Scientist: Which surface of the target does this binder cover?

Colleague: A helix, the adjoining strand and nearby loops of the transcription antitermination factor NusG from Chitinophaga. All structures and outcomes here are computed predictions, with no experimental measurement behind them.

Scientist: The target sequence is: MGQFSPAWCLIYTRSKQEKKVAGLLSKHNITCLLPLKKEISKRRDRVKVIDEPLFPSYVFVQLQSLTEYTSSLNLEGVCYYVKFNNQIAKISEQEIENIRLLSSVATGVEVSFERFQKGTEYLIEQGPLSGLFCEIIEYKGHHKLLVRVQILQRAVLMNLPVDYLAEVTREKNILVG

The starting minibinder, 63 residues long, is: MVEELLERAREVLEEALESGKLSEEDLETAFFYFYFEIQDAGGDPEDFKELGRIFQEYLKKLQ

Modelled complex:
């Protein structure tokens, strides 16, 4: 236990302070990820695209030292680290990359608390989602991409682009199209 | 009960510092020990912030 390996962890923040926390983390040179989704707002007589946290009250952080653990806890808006089995929960690099890819495409993305039965996992090999590990489901009459975020017990759903209708296994690279 | 844990953390760290036996590895071990003790005792976000402040104080003293 004498050295920290860099690890992705999850910070729970006060409500609606995710962007502030991410900004503060960046000012302290702590690598973080605040995944956003684009939403259409109608609140000011105008159609406006706004960026909203994909997972309200959560910011992903990569922590490399005790200094970073203690510094991040002291930031305004930070509540605690998410735990699992009496340990600070760690998130795999693959899960982080999935989340980055989903956030980068930004439209039609929805977070669900529904428990979806586990299906076949696919790897998308082409297009803006290349590198994404996902499942393909039929949901409310539409084909959707499903990405599980295990630490949050949530699923991220997105409309399946027409070009991606194919089977992809976790262990084989098969084009979705 | 969390207040006692925070007071104990300061005592342990100060005693170790005064004896010349405080290392960064010891800080890491103590930090997570008290973190989970506070969590098990039902600590709130302000308790975790205080723990962070205590440990930052002693980290600076090792620099």
């Amino acid at each position: 236990m004498g050295q920290f390996s860099p690890a992705w962890c999850l910070i729970y923040t006060r409500s609606k302070q995710e962007k502030k926390v991410a900004g503060l983390l960046s000012k302290h040179n702590i690598t973080c990820l605040l995944p956003l989704k684009k939403e259409i707002s109608k609140r000011r007589d105008r159609v406006k695209v706004i960026d909203e946290p994909l997972f309200p009250s959560y910011v992903f952080v990569q922590l490399q030292s005790l200094t970073e653990y203690t510094s991040s806890l002291n930031l305004e808006g930070v509540c605690y680290y998410v735990k699992f089995n009496n340990q600070i929960a760690k998130i795999s690099e693959q899960e982080i990359e999935n989340i980055r890819l989903l956030s980068s495409v930004a439209t039609g993305v929805e977070v669900s608390f529904e428990r979806f039965q586990k299906g076949t996992e696919y790897l998308i090999e082409q297009g803006p989602l290349s590198g994404l590990f996902c499942e393909i489901i039929e949901y409310k009459g539409h084909h959707k991409l499903l990405v599980r975020v295990q630490i949050l017990q949530r699923a991220v759903l997105m409309n399946l682009p027409v070009d991606y209708l194919a089977e992809v296994t976790r262990e084989k690279n098969i084009l979705v199209g | 009960m969390v207040e006692e844990l925070l007071e104990r953390a300061r005592e342990v760290l100060e005693e170790a510092l005064e004896s010349g036996k405080l290392s960064e590895e010891d800080l890491e071990t103590a930090f997570f020990y008290f973190y989970f003790e506070i969590q098990d005792a039902g600590g709130d976000p302000e308790d975790f912030k205080e723990l962070g402040r205590i440990f930052q104080e002693y980290l600076k003293k090792l620099q």

How do they meet?

Colleague: From the binder's second helix, Phe31, Phe32 and Tyr35 cover a largely hydrophobic patch that includes the target's Phe4, Leu66, Tyr69, Leu73 and Ile88. The binder's third helix runs from the target's Cys79 and Tyr80 past Thr70 to Leu66. This is the current lead, and each design is built on and compared with whichever sequence holds that place.

Scientist: With L27R, does the binder become less sticky toward the target?

Colleague: Yes, it is predicted to be less sticky, so the swap is dropped. Leu27, on the binder's second helix, only grazes the target's Leu66, and with arginine no reliable complex emerges. A charge may be unwelcome beside that hydrophobic side chain.

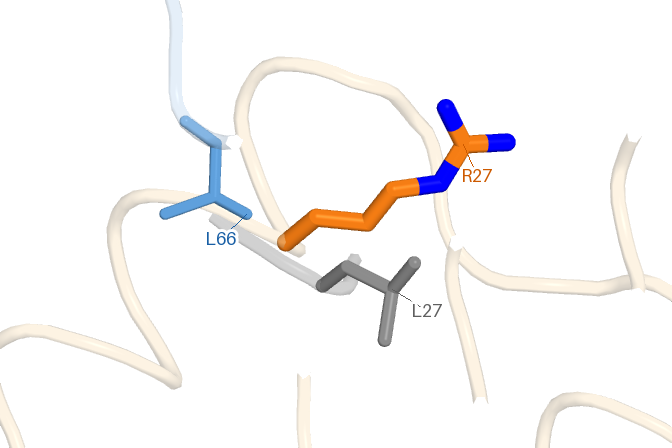
L27R beside target Leu66, with the old side chain in gray, the new one in orange and target residues in blue. Here and below, any dashes link polar atoms that lie close in one sampled model; only those that persist from model to model count as bonds in the text.

Scientist: What does G52A do to recognition of the target?

Colleague: Predicted recognition improves greatly, and this becomes the current lead. Gly52, on the binder's third helix, hardly reaches the target's Thr70 and Asn74, whereas alanine rests against Thr70 and Leu73. That leucine also gains contact with the binder's Phe48 and loses it with Phe31. The added methyl probably fills a small hollow, and alanine generally steadies a helix better than glycine.

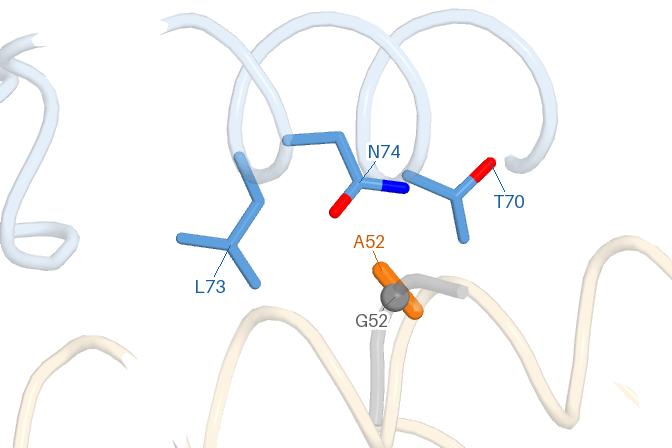
G52A with target Thr70, Leu73 and Asn74.

Scientist: Do F32M and A52L together weaken or strengthen the association?

Colleague: They sharply weaken the modelled association, and neither is kept. In the current lead, binder Phe32 lies against the target's Tyr69 and Ile88, and binder Ala52 against Thr70 and Leu73. The variant cannot be placed with confidence. Leucine may be too bulky, or the aromatic ring may be missed, but the pair doesn't separate these possibilities.

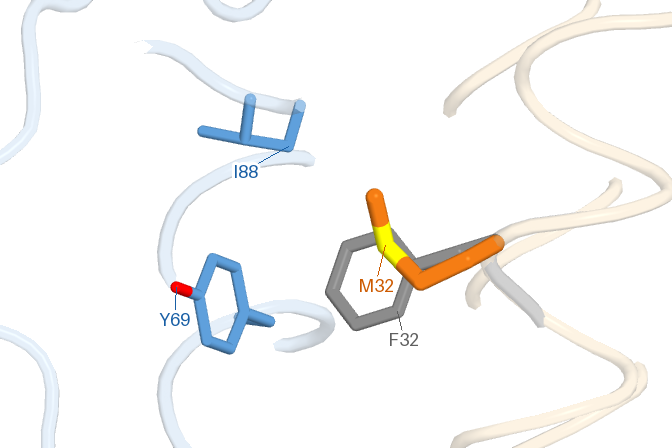
F32M laid onto the earlier design's pose, with target Tyr69 and Ile88.

Scientist: Would you estimate that K49L improves, impairs or maintains binding?

Colleague: It likely impairs binding severely, according to the prediction, so lysine stays. From the binder's third helix, Lys49 hydrogen-bonds to the target backbone at Leu73, Leu75 and Val78. A leucine side chain has nothing to donate to those carbonyls, which may explain why no convincing bound arrangement appears.

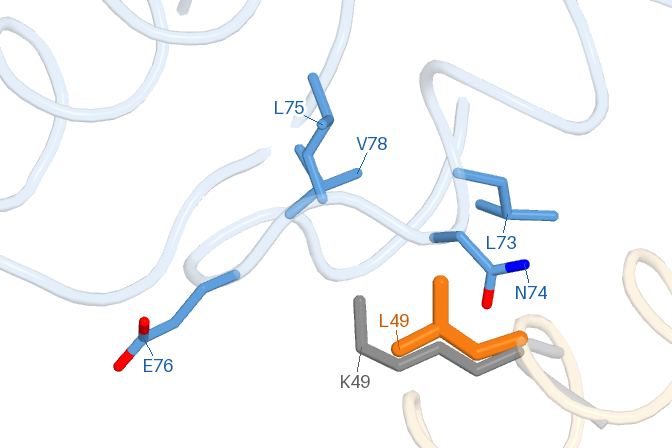
K49L overlaid on the earlier design's pose, with target Leu73, Leu75 and Val78.

Scientist: If we make F31W and F36W, do we lose affinity?

Colleague: Yes, predicted affinity falls steeply, and the current lead stands. Binder Phe31 sits on the target's Leu66 and Thr70, while binder Phe36 covers a target loop at Lys83, Asn86, Gln87 and Ile88. With both tryptophans, the placement becomes uncertain. One or both larger rings may not fit.

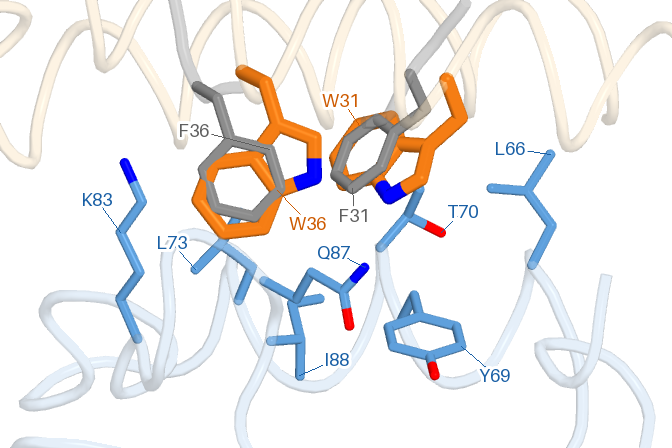
F31W and F36W with target residues including Leu66, Thr70, Lys83 and Ile88.

Scientist: Is a design with E28V and D40F less sticky?

Colleague: Yes, it is computed to be far less sticky and is set aside. On the binder's second helix, Glu28 leans on the target's Phe4, and Asp40 forms a salt bridge with the target's Lys83. Phenylalanine cannot supply that charge pairing, but with two swaps and no trustworthy complex, the blame remains open.

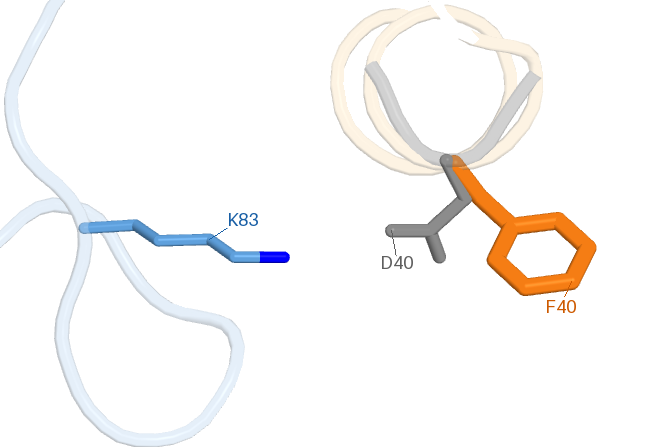
D40F superimposed on the earlier design's pose, with target Lys83.

Scientist: How does Q56H affect recognition?

Colleague: Recognition is predicted to suffer badly, so glutamine stays. Gln56, on the binder's third helix, rests against the target's Thr70. Histidine trades that packing for a hydrogen bond to the same residue, and binder Tyr35 loses contact with target Ile88. The rigid ring may seat the binder less well than a flexible amide does.

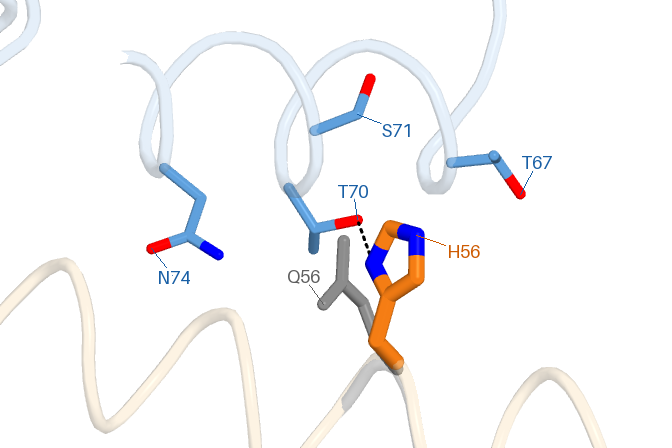
Q56H with target Thr67, Thr70, Ser71 and Asn74.

Scientist: Does E28W weaken or strengthen the association?

Colleague: It greatly weakens the predicted association and is discarded. Where the binder's glutamate lies against the target's Phe4, tryptophan yields no dependable docking. An aromatic neighbour doesn't guarantee room for another ring, and this one may simply be too large.

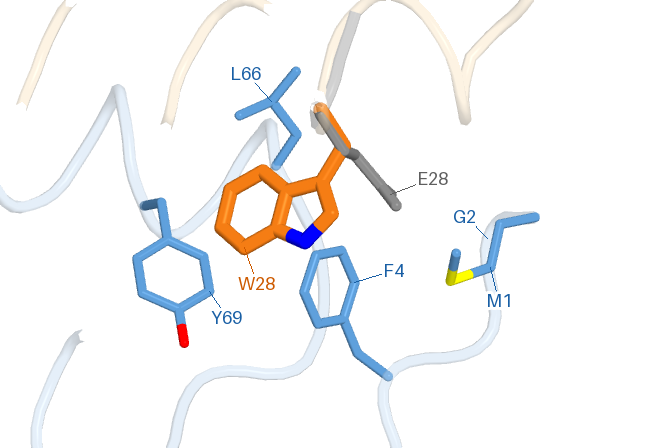
E28W laid onto the earlier design's pose, with target residues including Phe4, Leu66 and Tyr69.

Scientist: And your estimate of binding with E28T?

Colleague: Binding is expected to stay about the same, so the current lead keeps Glu28. Threonine touches the target's Phe4 just as glutamate does. That suggests the negative charge is dispensable here, and a modest side chain is enough.

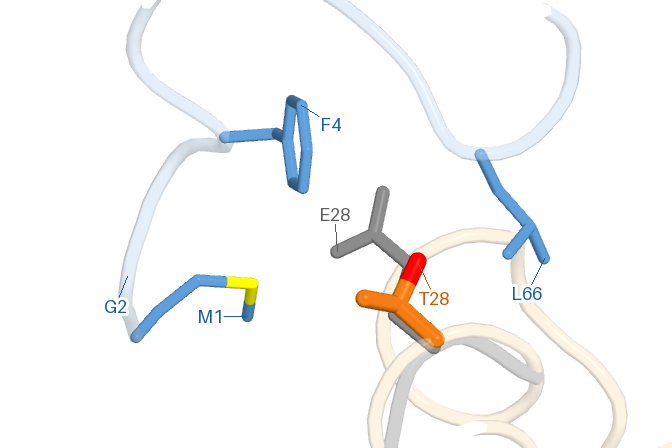
E28T with target Met1, Gly2, Phe4 and Leu66.

Scientist: Do we lose affinity with L27K and F36E?

Colleague: Yes, computed affinity falls, and both are dropped. Binder Lys27 only brushes the target's Leu66, as leucine does. Binder Glu36 retains just Gln87 of the phenylalanine's contacts on the target loop. Binder Phe31 gains target Tyr69, but the salt bridge from binder Asp40 to target Lys83 disappears. A looser hold on the loop could be responsible, though the charge at position 27 may contribute.

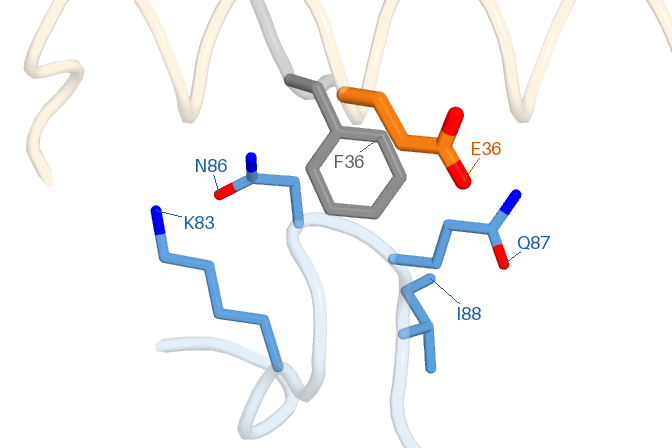
F36E with target Lys83, Asn86, Gln87 and Ile88.

Scientist: With Q39T and P45K, does the binder become less sticky?

Colleague: Yes, much less sticky in the prediction, so neither carries forward. Binder position 39, in the second helix, still meets target Lys83, and position 45, in the third, still meets target Cys79. However, the new lysine lies close to the target's Arg14. Repulsion between these positive charges is plausible, although its effect isn't isolated.

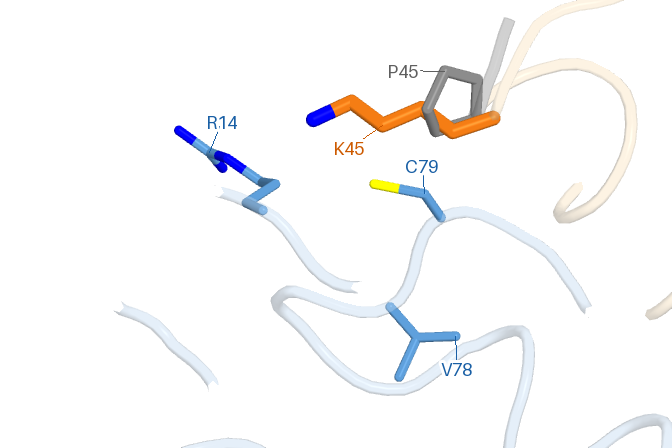
P45K with target Arg14, Val78 and Cys79.

Scientist: Help me understand the effect of Q56E on recognition.

Colleague: Modelled recognition suffers greatly, and the swap is rejected. Glutamate keeps the glutamine's packing against the target's Thr70 and adds hydrogen bonds to Thr70, Asn74 and the backbone of Ser71. Those contacts don't explain the loss. Perhaps drawing a charged group out of water costs more than the bonds repay.

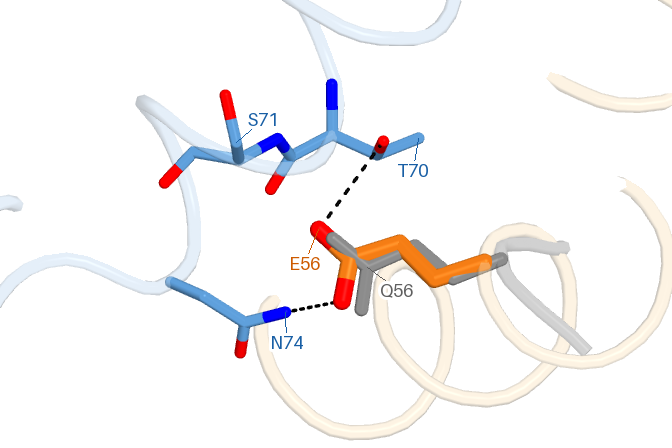
Q56E with target Thr70, Ser71 and Asn74.

Scientist: Does F36S weaken or strengthen the association?

Colleague: It strengthens the predicted association and joins G52A in the current lead. The binder gives up a ring spread over the target's Lys83, Asn86, Gln87 and Ile88 for a serine that hydrogen-bonds to both the side chain and backbone of Asn86. Binder Asp40 also gains a hydrogen bond to that asparagine. A small, neutral hydroxyl seems to suit this mostly polar loop.

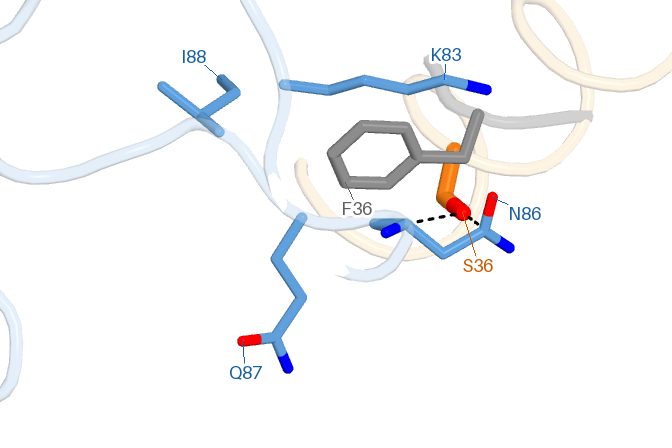
F36S with target Lys83, Asn86, Gln87 and Ile88.

Scientist: Is Q56R likely to improve, impair or maintain binding?

Colleague: It is expected to impair binding heavily, so it isn't kept. The binder's glutamine sits against target Thr70, while arginine leaves the complex without a credible arrangement. Taken with histidine and glutamate, this suggests the site prefers both the shape and the neutrality of glutamine.

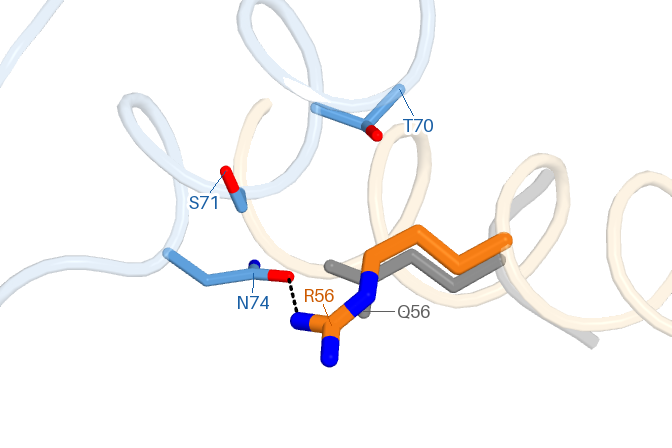
Q56R with target Thr70, Ser71 and Asn74.

Scientist: If we make A52V, do we lose affinity?

Colleague: Yes, predicted affinity drops a long way, and alanine stays. Binder Ala52 nestles against the target's Thr70 and Leu73, but the valine design finds no reliable fit. The space probably holds a methyl and little more, which agrees with the earlier design containing leucine.

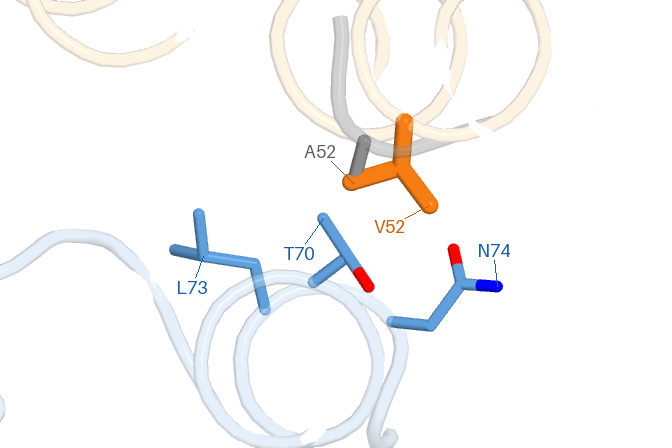
A52V with target Thr70, Leu73 and Asn74.

Scientist: Do Q39F and F55I make the binder less sticky?

Colleague: No, it is predicted to become stickier, and both enter the current lead. Binder Phe39 keeps the glutamine's contact with target Lys83 and reaches Tyr80 too. On the binder's third helix, Ile55 settles against the target's Leu66 and Thr70, which Phe55 only skims. Elsewhere, binder Phe31 gains target Leu73, binder Ser36 meets target Lys83, and binder Gln56 hydrogen-bonds to target Thr70, while binder Asp40 loses its bond to target Asn86. Closer hydrophobic packing is a reasonable explanation, but neither swap can take the credit alone.

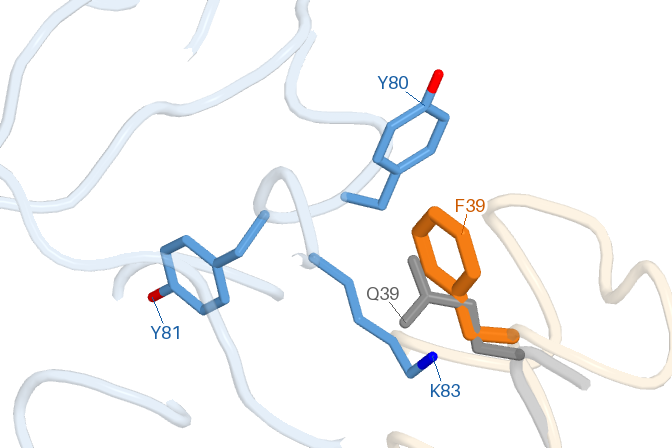
Q39F with target Tyr80, Tyr81 and Lys83.

Scientist: What happens to recognition with F48W and I55V?

Colleague: Computed recognition suffers severely, so the current lead holds. On the binder's third helix, Trp48 touches the target's Leu73 and Tyr80 as phenylalanine does, and Val55 keeps the isoleucine's partners, Leu66 and Thr70. Binder Ser36 loses contact with target Lys83, which hardly explains so large a drop. Crowding by tryptophan or looser packing by valine is possible.

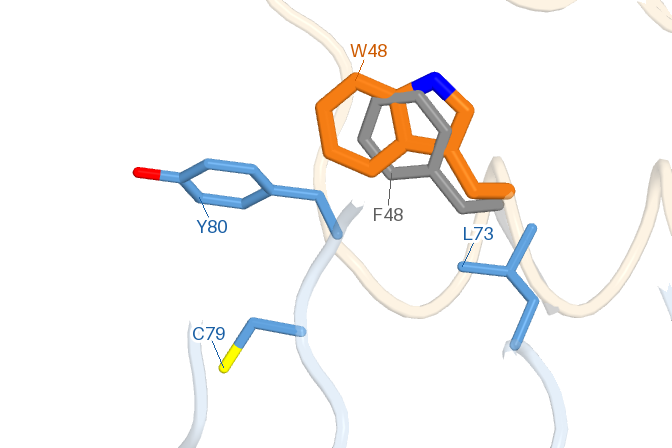
F48W with target Leu73, Cys79 and Tyr80.

Scientist: Does R53M weaken or strengthen the association?

Colleague: Neither, to any clear degree in the prediction, and arginine is retained. At this position on the binder's third helix, both side chains scarcely reach the target's Asn74, so there is probably little to gain or lose.

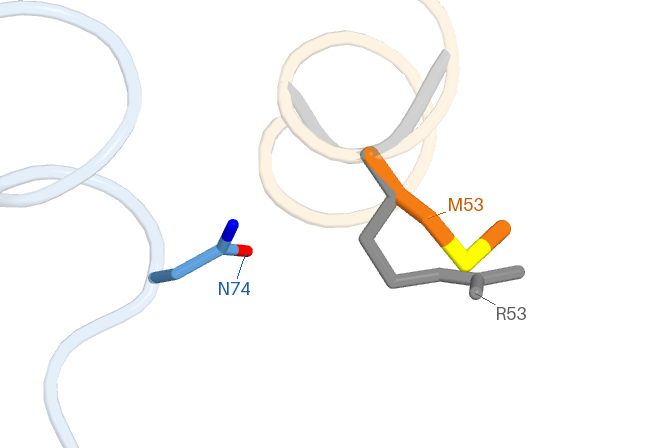
R53M with target Asn74.

Scientist: Which design comes out best overall?

Colleague: The one carrying F36S, Q39F, G52A and F55I. It is predicted to bind far better than the starting design, and its interface is modelled with confidence.

Its sequence is: MVEELLERAREVLEEALESGKLSEEDLETAFFYFYSEIFDAGGDPEDFKELARIIQEYLKKLQ

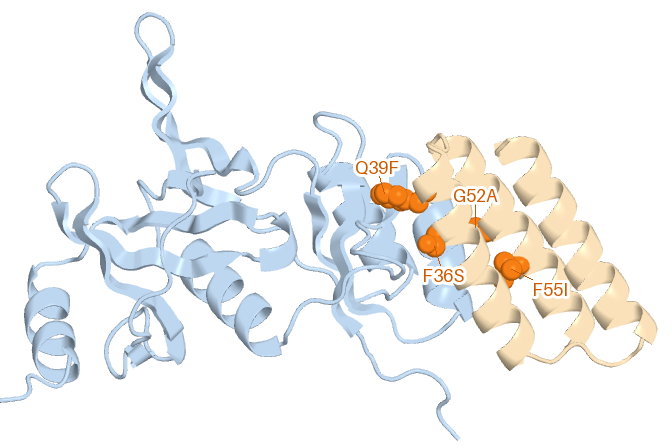
The whole final complex, with the target in pale blue, the binder in pale orange and the side chains that differ from the start as orange spheres.

Scientist: So what does this target want from a binder?

Colleague: The predictions favor a closely fitted hydrophobic centre. The binder's Phe31, Phe32, Tyr35 and Phe48 supply rings over the target's Leu66, Tyr69, Leu73, Tyr80 and Ile88. The clearest single gain is alanine at binder position 52, against target Thr70 and Leu73. An aromatic at binder position 39 and isoleucine at 55 are favored as a pair.

Around that centre, they favor particular polar groups on the binder: Lys49 for the target's backbone carbonyls, neutral Gln56 for its Thr70 and Asn74, and a small serine at 36 beside its loop. Binder Asp40 pairs with target Lys83, though its contribution is never isolated. Binder positions 28 and 53 accept threonine and methionine respectively.

They argue against branched side chains at binder position 52, tryptophan at 28, arginine at 27, and giving up Lys49 or Gln56, even when a replacement at 56 adds hydrogen bonds. More tentatively, since the evidence comes from paired swaps, they discourage enlarging the binder's interface phenylalanines to tryptophan or placing a positive charge near the target's Arg14.